Designing a minibinder against a family 2 glycosyl transferase from Sphingobacteriaceae

Target sequence: MNKQNPLISCICITRERPLFLQRTIACFMRQEYQNRELVISYPDNDLPTKNLLDHMEKIFANKFLRIERPVFETLGMARNKAIELAKGEFICIWDDDDFHNSHRLSHQYNVIKDGPFKASILANVLIYDAEGKETYYSCQRGWEGSLLCEKEILLKKKYLDSNKNEWNALLFFLSSGNVLYYITEMPHLYVYVYHSDNTMASSLFEHFLLQSIPIEENDNKSIQKSISLDQYLKTDL

Starting binder sequence: MIKITKITVDEEKKLVRVDVDVKGFSDDDAKLAALPVVLRLTEENPDYEEFLSYSRSEDGDTVSLVFRKA

All structures here are computed, and every statement about binding is a prediction drawn from scoring a modelled interface, not a measurement.

1. The candidate carries Phe51Leu, in the binder's third strand. Phe51 lies against the target's His55, Lys58 and Ile59, and its backbone hydrogen-bonds to Lys58. Predicted binding is essentially unchanged, and the starting design remains the running best. Leucine loses His55 but keeps the other contacts, which suggests that an aromatic ring is not essential here.

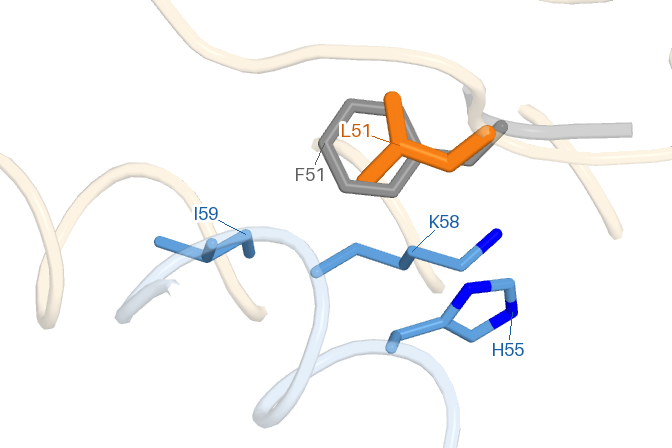
Phe51Leu beside target His55, Lys58 and Ile59, with the old side chain in gray, the new one in orange and target residues in blue. Each close-up shows one of several predicted models, with close polar atoms joined by dashes; the discussion ignores those that don't recur across predictions.

2. Leu32Asn and Leu35Lys both alter the binder's first helix. Leu32 touches the target's Ala26, Met29, Arg30 and Phe60, while Leu35 touches its Leu52, His55 and Ile59. The pair is predicted to destabilize the complex severely and is dropped. The model finds no reliable placement for the binder. Polar groups probably suit this largely hydrophobic surface poorly, though the two effects cannot be separated.

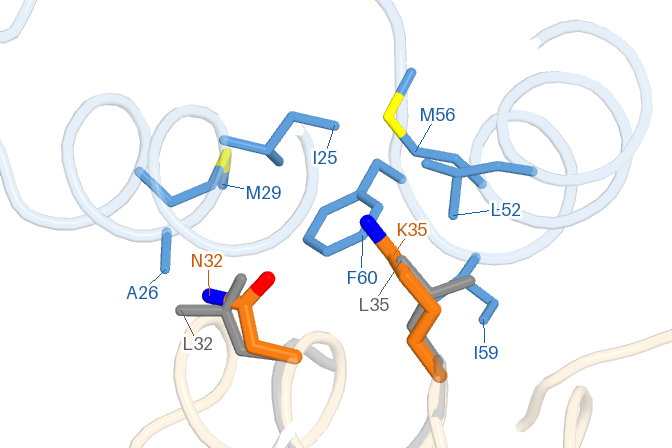
Leu32Asn and Leu35Lys laid onto the earlier pose, near target Ala26, Met29, Leu52, Ile59 and Phe60.

3. Asp29Glu lengthens an acidic side chain in the first helix, where Asp29 forms a salt bridge with the target's Arg30. The substitution is expected to help, and this candidate becomes the running best. Glu29 keeps the bridge, while binder Leu39 gains contact with target Gln22, and binder Arg40 with target Lys234. The extra methylene may let the charges pair while the helix settles more comfortably.

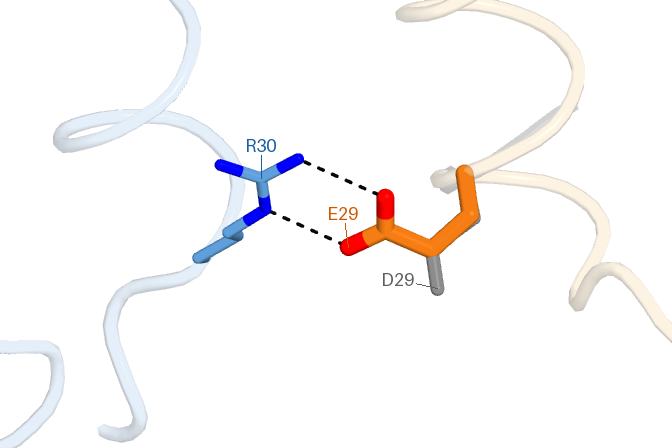
Asp29Glu beside target Arg30.

4. Leu32Tyr places an aromatic ring in the first helix, where leucine meets the target's Ala26, Met29, Arg30 and Phe60. It is predicted to diminish binding sharply, so leucine stays. Tyr32 hydrogen-bonds to the backbone of Ala26 and still touches Phe60, but loses Met29 and Arg30. Although binder Leu35 gains target Gln22, the Glu29 salt bridge disappears and binder Leu39 leaves target Gln22 and Leu52. The site seems to favor a compact hydrophobic group, and a new hydrogen bond does not repay the disturbance.

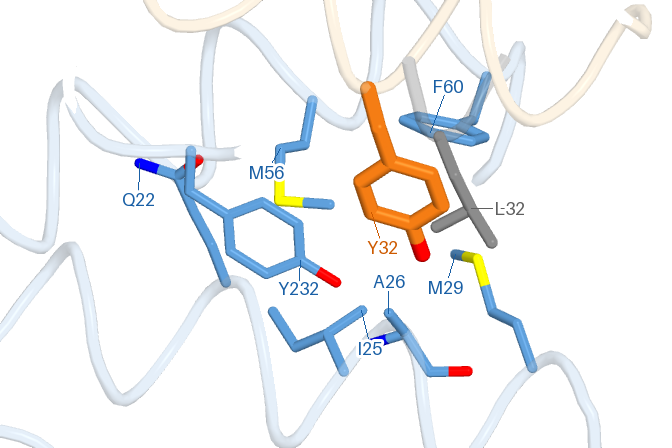
Leu32Tyr among target Ala26, Met29, Met56 and Phe60.

5. This candidate combines Leu35Lys in the first helix with Leu52Gln in the third strand. In the running best, Leu35 rests against the target's His55, Met56 and Ile59, and the binder's Leu52 only grazes target Lys58. The combination is expected to hurt badly and is not kept. No dependable pose emerges. Lys35 has now appeared with different partners and the same result, making a buried charge the likely problem, although Gln52 could also unsettle the binder's fold.

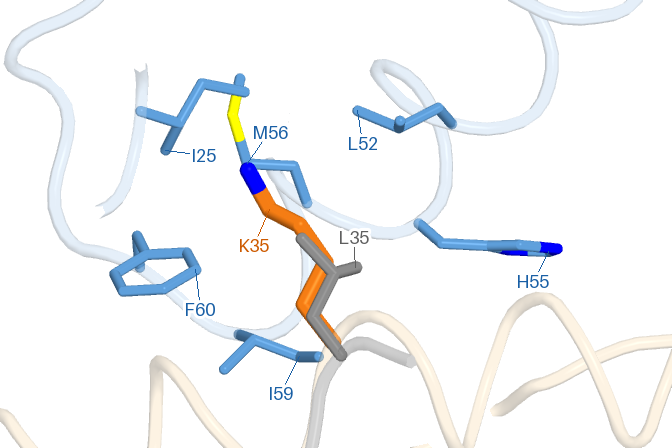
Leu35Lys laid onto the earlier pose, near target Leu52, His55, Met56 and Ile59.

6. Tyr54His changes a third-strand residue that leans on the target's Ile59. The model predicts that it strongly destabilizes the complex, and tyrosine is retained. His54 still touches Ile59 and adds a hydrogen bond to the backbone of target Lys58, so the contacts alone do not explain the loss. Perhaps the smaller, more polar ring covers the isoleucine less well.

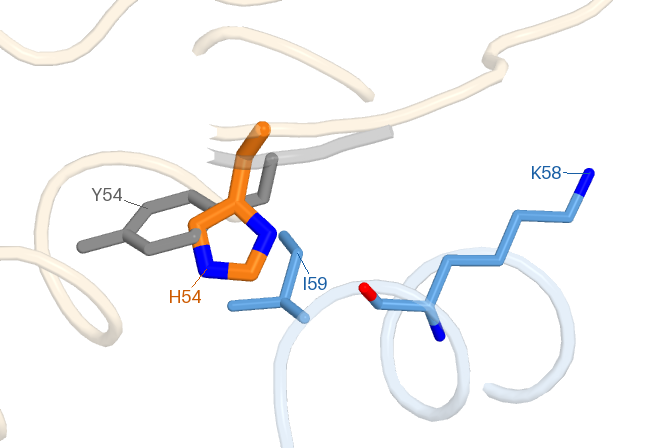
Tyr54His beside target Lys58 and Ile59.

7. Leu35Thr and Phe51Trp alter the first helix and third strand together. Leu35 contacts the target's His55, Met56 and Ile59, and Phe51 its His55, Lys58 and Ile59. They are predicted to diminish binding greatly, and neither is carried forward. The binder's position becomes uncertain. Threonine is short, polar and less comfortable in a helix than leucine, while tryptophan may crowd its neighbors; either could be responsible.

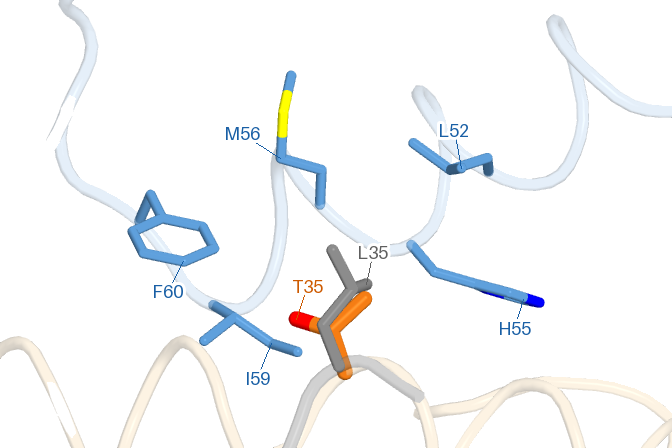
Leu35Thr laid onto the earlier pose, near target His55, Met56 and Ile59.

8. Met1Val changes the binder's N-terminal residue, which touches target Gln231, and Val38His changes a first-helix residue that touches target His55. This pair is expected to hurt considerably, leaving the running best as it is. The model cannot dock the candidate with confidence. A bulkier, polar ring may fit poorly against His55, but the terminal substitution cannot be excluded.

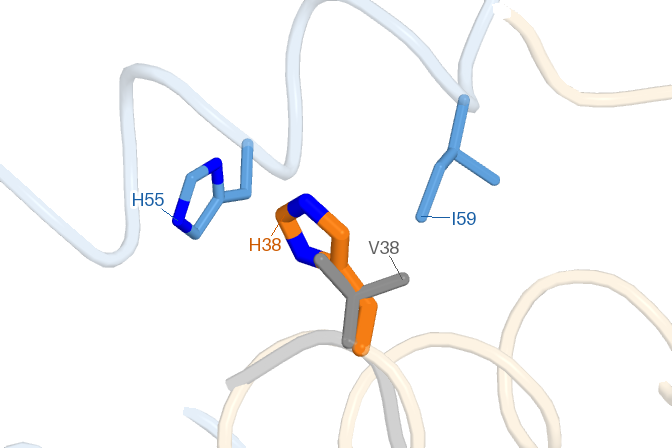
Val38His laid onto the earlier pose, near target His55 and Ile59.

9. Met1Ser comes with Pro36Ala, in the first helix. Met1 touches the target's Gln231, and Pro36 its Tyr232. Together they are predicted to stabilize the complex, and both enter the running best. Ser1 hydrogen-bonds to target Asp236, while Ala36 only brushes target Gln22, Gln231 and Tyr232. Binder Ala34 gains target Ile59, and binder Arg40 loses target Lys234. Alanine supplies the backbone NH that proline lacks, so a more regular helix is a plausible reason, as is the new hydrogen bond; this candidate cannot distinguish them.

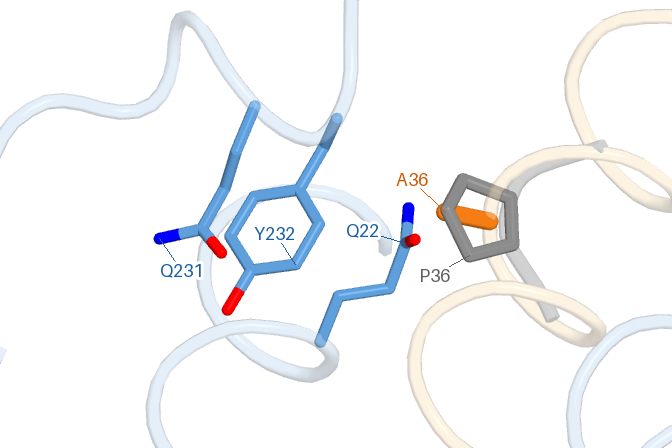
Pro36Ala near target Gln22, Gln231 and Tyr232.

10. Glu29Pro and Lys31Leu sit early in the first helix. Glu29 pairs with the target's Arg30, and Lys31 lies along its Ile59 and Phe60. The candidate is predicted to destabilize the complex markedly and is set aside. It has no trustworthy bound pose. Proline cannot form the salt bridge and constrains the backbone, while leucine lacks lysine's reach and charged tip, so both may contribute.

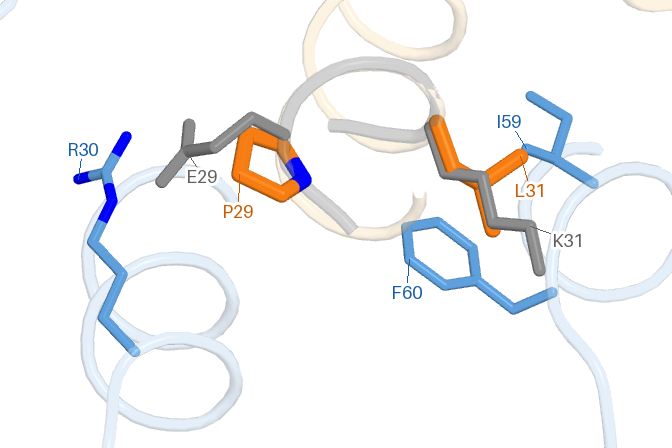
Glu29Pro and Lys31Leu laid onto the earlier pose, near target Arg30, Ile59 and Phe60.

11. Lys31Met and Ala34Ile make the first helix more hydrophobic. Lys31 touches the target's Ile59 and Phe60, and Ala34 also touches Ile59. They are expected to hurt substantially, and the running best stands. The binder shifts, and neither new side chain keeps a consistent hold on the target. Binder Thr42 gains a hydrogen bond to target His55, but binder Ser1, Ile4 and Asp28 lose target Asp236, Leu237 and Met29, respectively. Isoleucine may be too bulky, or lysine may help set the orientation. Added hydrophobicity alone does not secure contact.

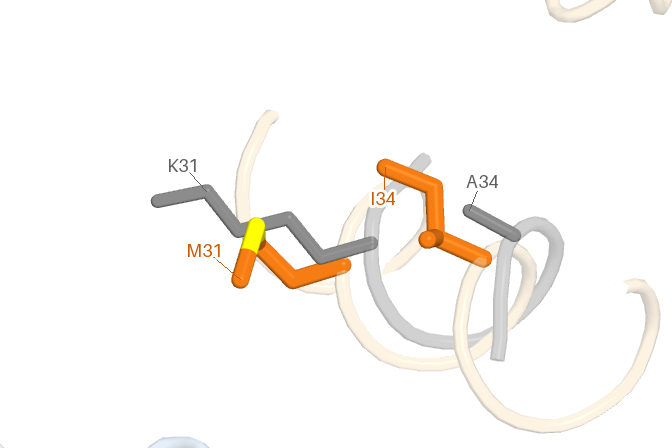
Lys31Met and Ala34Ile with the old binder laid onto the new pose, where no target residue is close enough to be drawn.

12. Leu39Gln, in the first helix, comes with Ala70Lys at the binder's C-terminus. Leu39 touches the target's Gln22, Leu52 and His55, whereas Ala70 has no lasting target contact. The pair is predicted to boost binding greatly and becomes part of the running best. Gln39 stays against Gln22 and Leu52 and hydrogen-bonds to His55. Binder Leu35, Arg40 and Thr42 gain target Leu52, Lys234 and His55, respectively, while binder Ala34 loses target Ile59. Glutamine probably suits this partly polar site by combining a nonpolar stem with an amide tip. Lys70 makes no stable contact, so Gln39 is the likelier cause, though it is not tested alone.

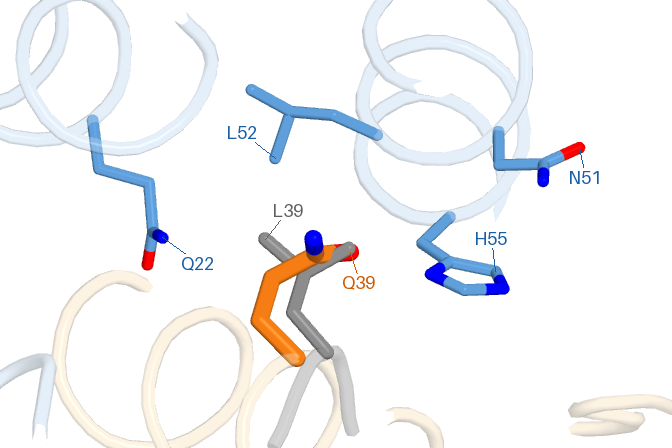
Leu39Gln among target Gln22, Asn51, Leu52 and His55.

13. Arg40Gln in the first helix is paired with Phe51Met in the third strand. Arg40 runs along the target's Tyr232, Leu233, Lys234 and Thr235 and hydrogen-bonds to the backbone of Leu233; Phe51 meets target His55, Lys58 and Ile59. The model predicts that they diminish binding steeply, and both are discarded. Gln40 retains only Lys234. Met51 loses His55 but keeps its other contacts, just as leucine does at little predicted cost in candidate 1. That comparison points toward the loss of arginine's reach and hydrogen bond, without proving it.

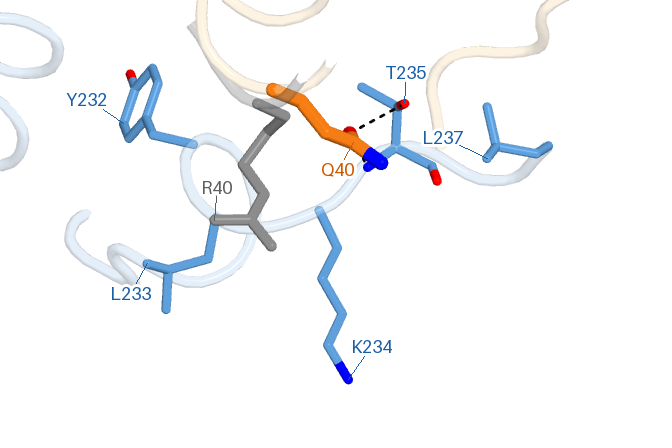
Arg40Gln beside target Tyr232, Leu233, Lys234 and Thr235.

14. Ile2Leu alters a loop residue that skims the target's Gln231, and Tyr54Trp alters the third-strand residue lying on its Ile59. Predicted binding stays about level, so neither is adopted. Leu2 lightly touches target Asp236, Trp54 keeps Ile59, and binder Ala34 regains Ile59. Set beside the histidine result, this suggests that position 54 accepts large aromatic rings, although the two substitutions could offset each other.

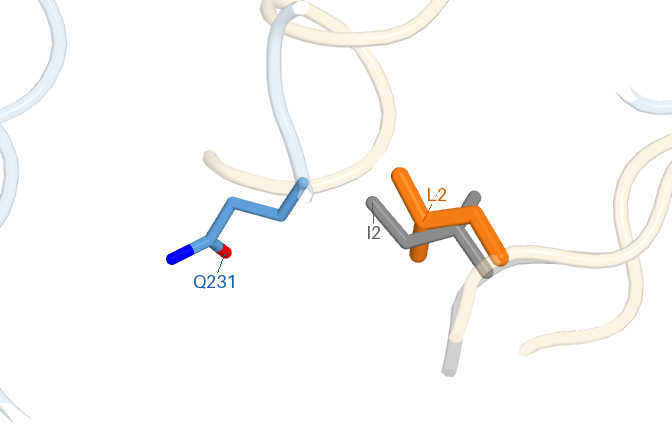
Ile2Leu near target Gln231.

15. Glu44Leu replaces a first-helix residue that has no persistent contact with the target. It is expected neither to help nor to hurt appreciably, and glutamate stays. Leu44 reaches target Lys234, but this contact is probably too peripheral and exposed to matter.

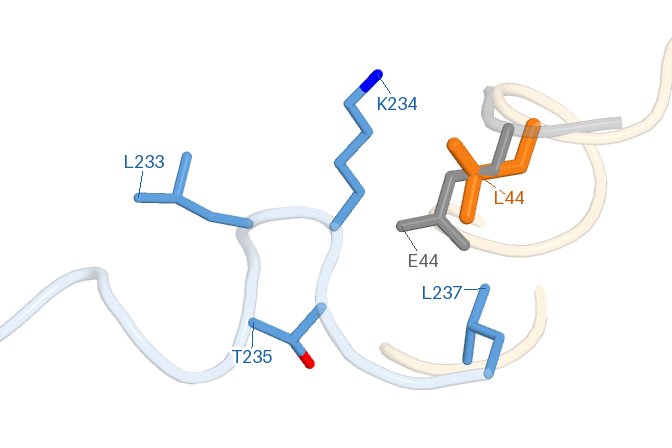
Glu44Leu near target Leu233, Lys234, Thr235 and Leu237.

The overall best is candidate 12, which carries Met1Ser, Asp29Glu, Pro36Ala, Leu39Gln and Ala70Lys. It has a confidently modelled interface and is predicted to bind far better than the starting design.

Final binder sequence: SIKITKITVDEEKKLVRVDVDVKGFSDDEAKLAALAVVQRLTEENPDYEEFLSYSRSEDGDTVSLVFRKK

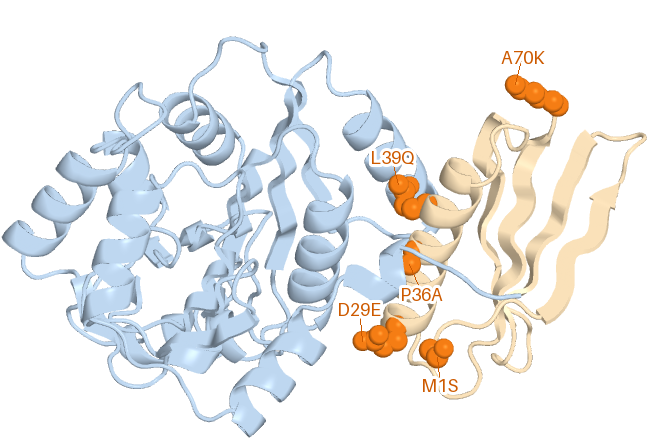
The whole final complex, with the target in pale blue, the binder in pale orange and side chains that differ from the start as orange spheres.

The predictions favor a binder whose first helix brings medium-sized hydrophobic side chains to the target's helical surface: Leu32 against target Ala26, Met29 and Phe60, and Leu35 against target Leu52, His55, Met56 and Ile59. Tyrosine at 32 is disfavored, as is every candidate with a polar residue at 32 or 35. Binder Lys31, Ala34 and Val38 are best left alone, though the evidence comes only from paired substitutions.

Around this center, the predictions favor polar side chains with enough reach: Glu29 for target Arg30, Gln39 for target His55, and Arg40 for the target's stretch from Tyr232 to Thr235. Alanine at 36 and serine at 1 are favored as a pair, although the serine's hydrogen bond is not among the final modelled contacts.

On the third strand, binder Glu50 forms a salt bridge with target Lys58, position 51 accepts phenylalanine or leucine, and position 54 appears to need tyrosine or tryptophan rather than histidine against target Ile59. Overall, the predictions argue against burying charge in the hydrophobic center, putting proline in the binding helix, or giving up established packing for an extra hydrogen bond.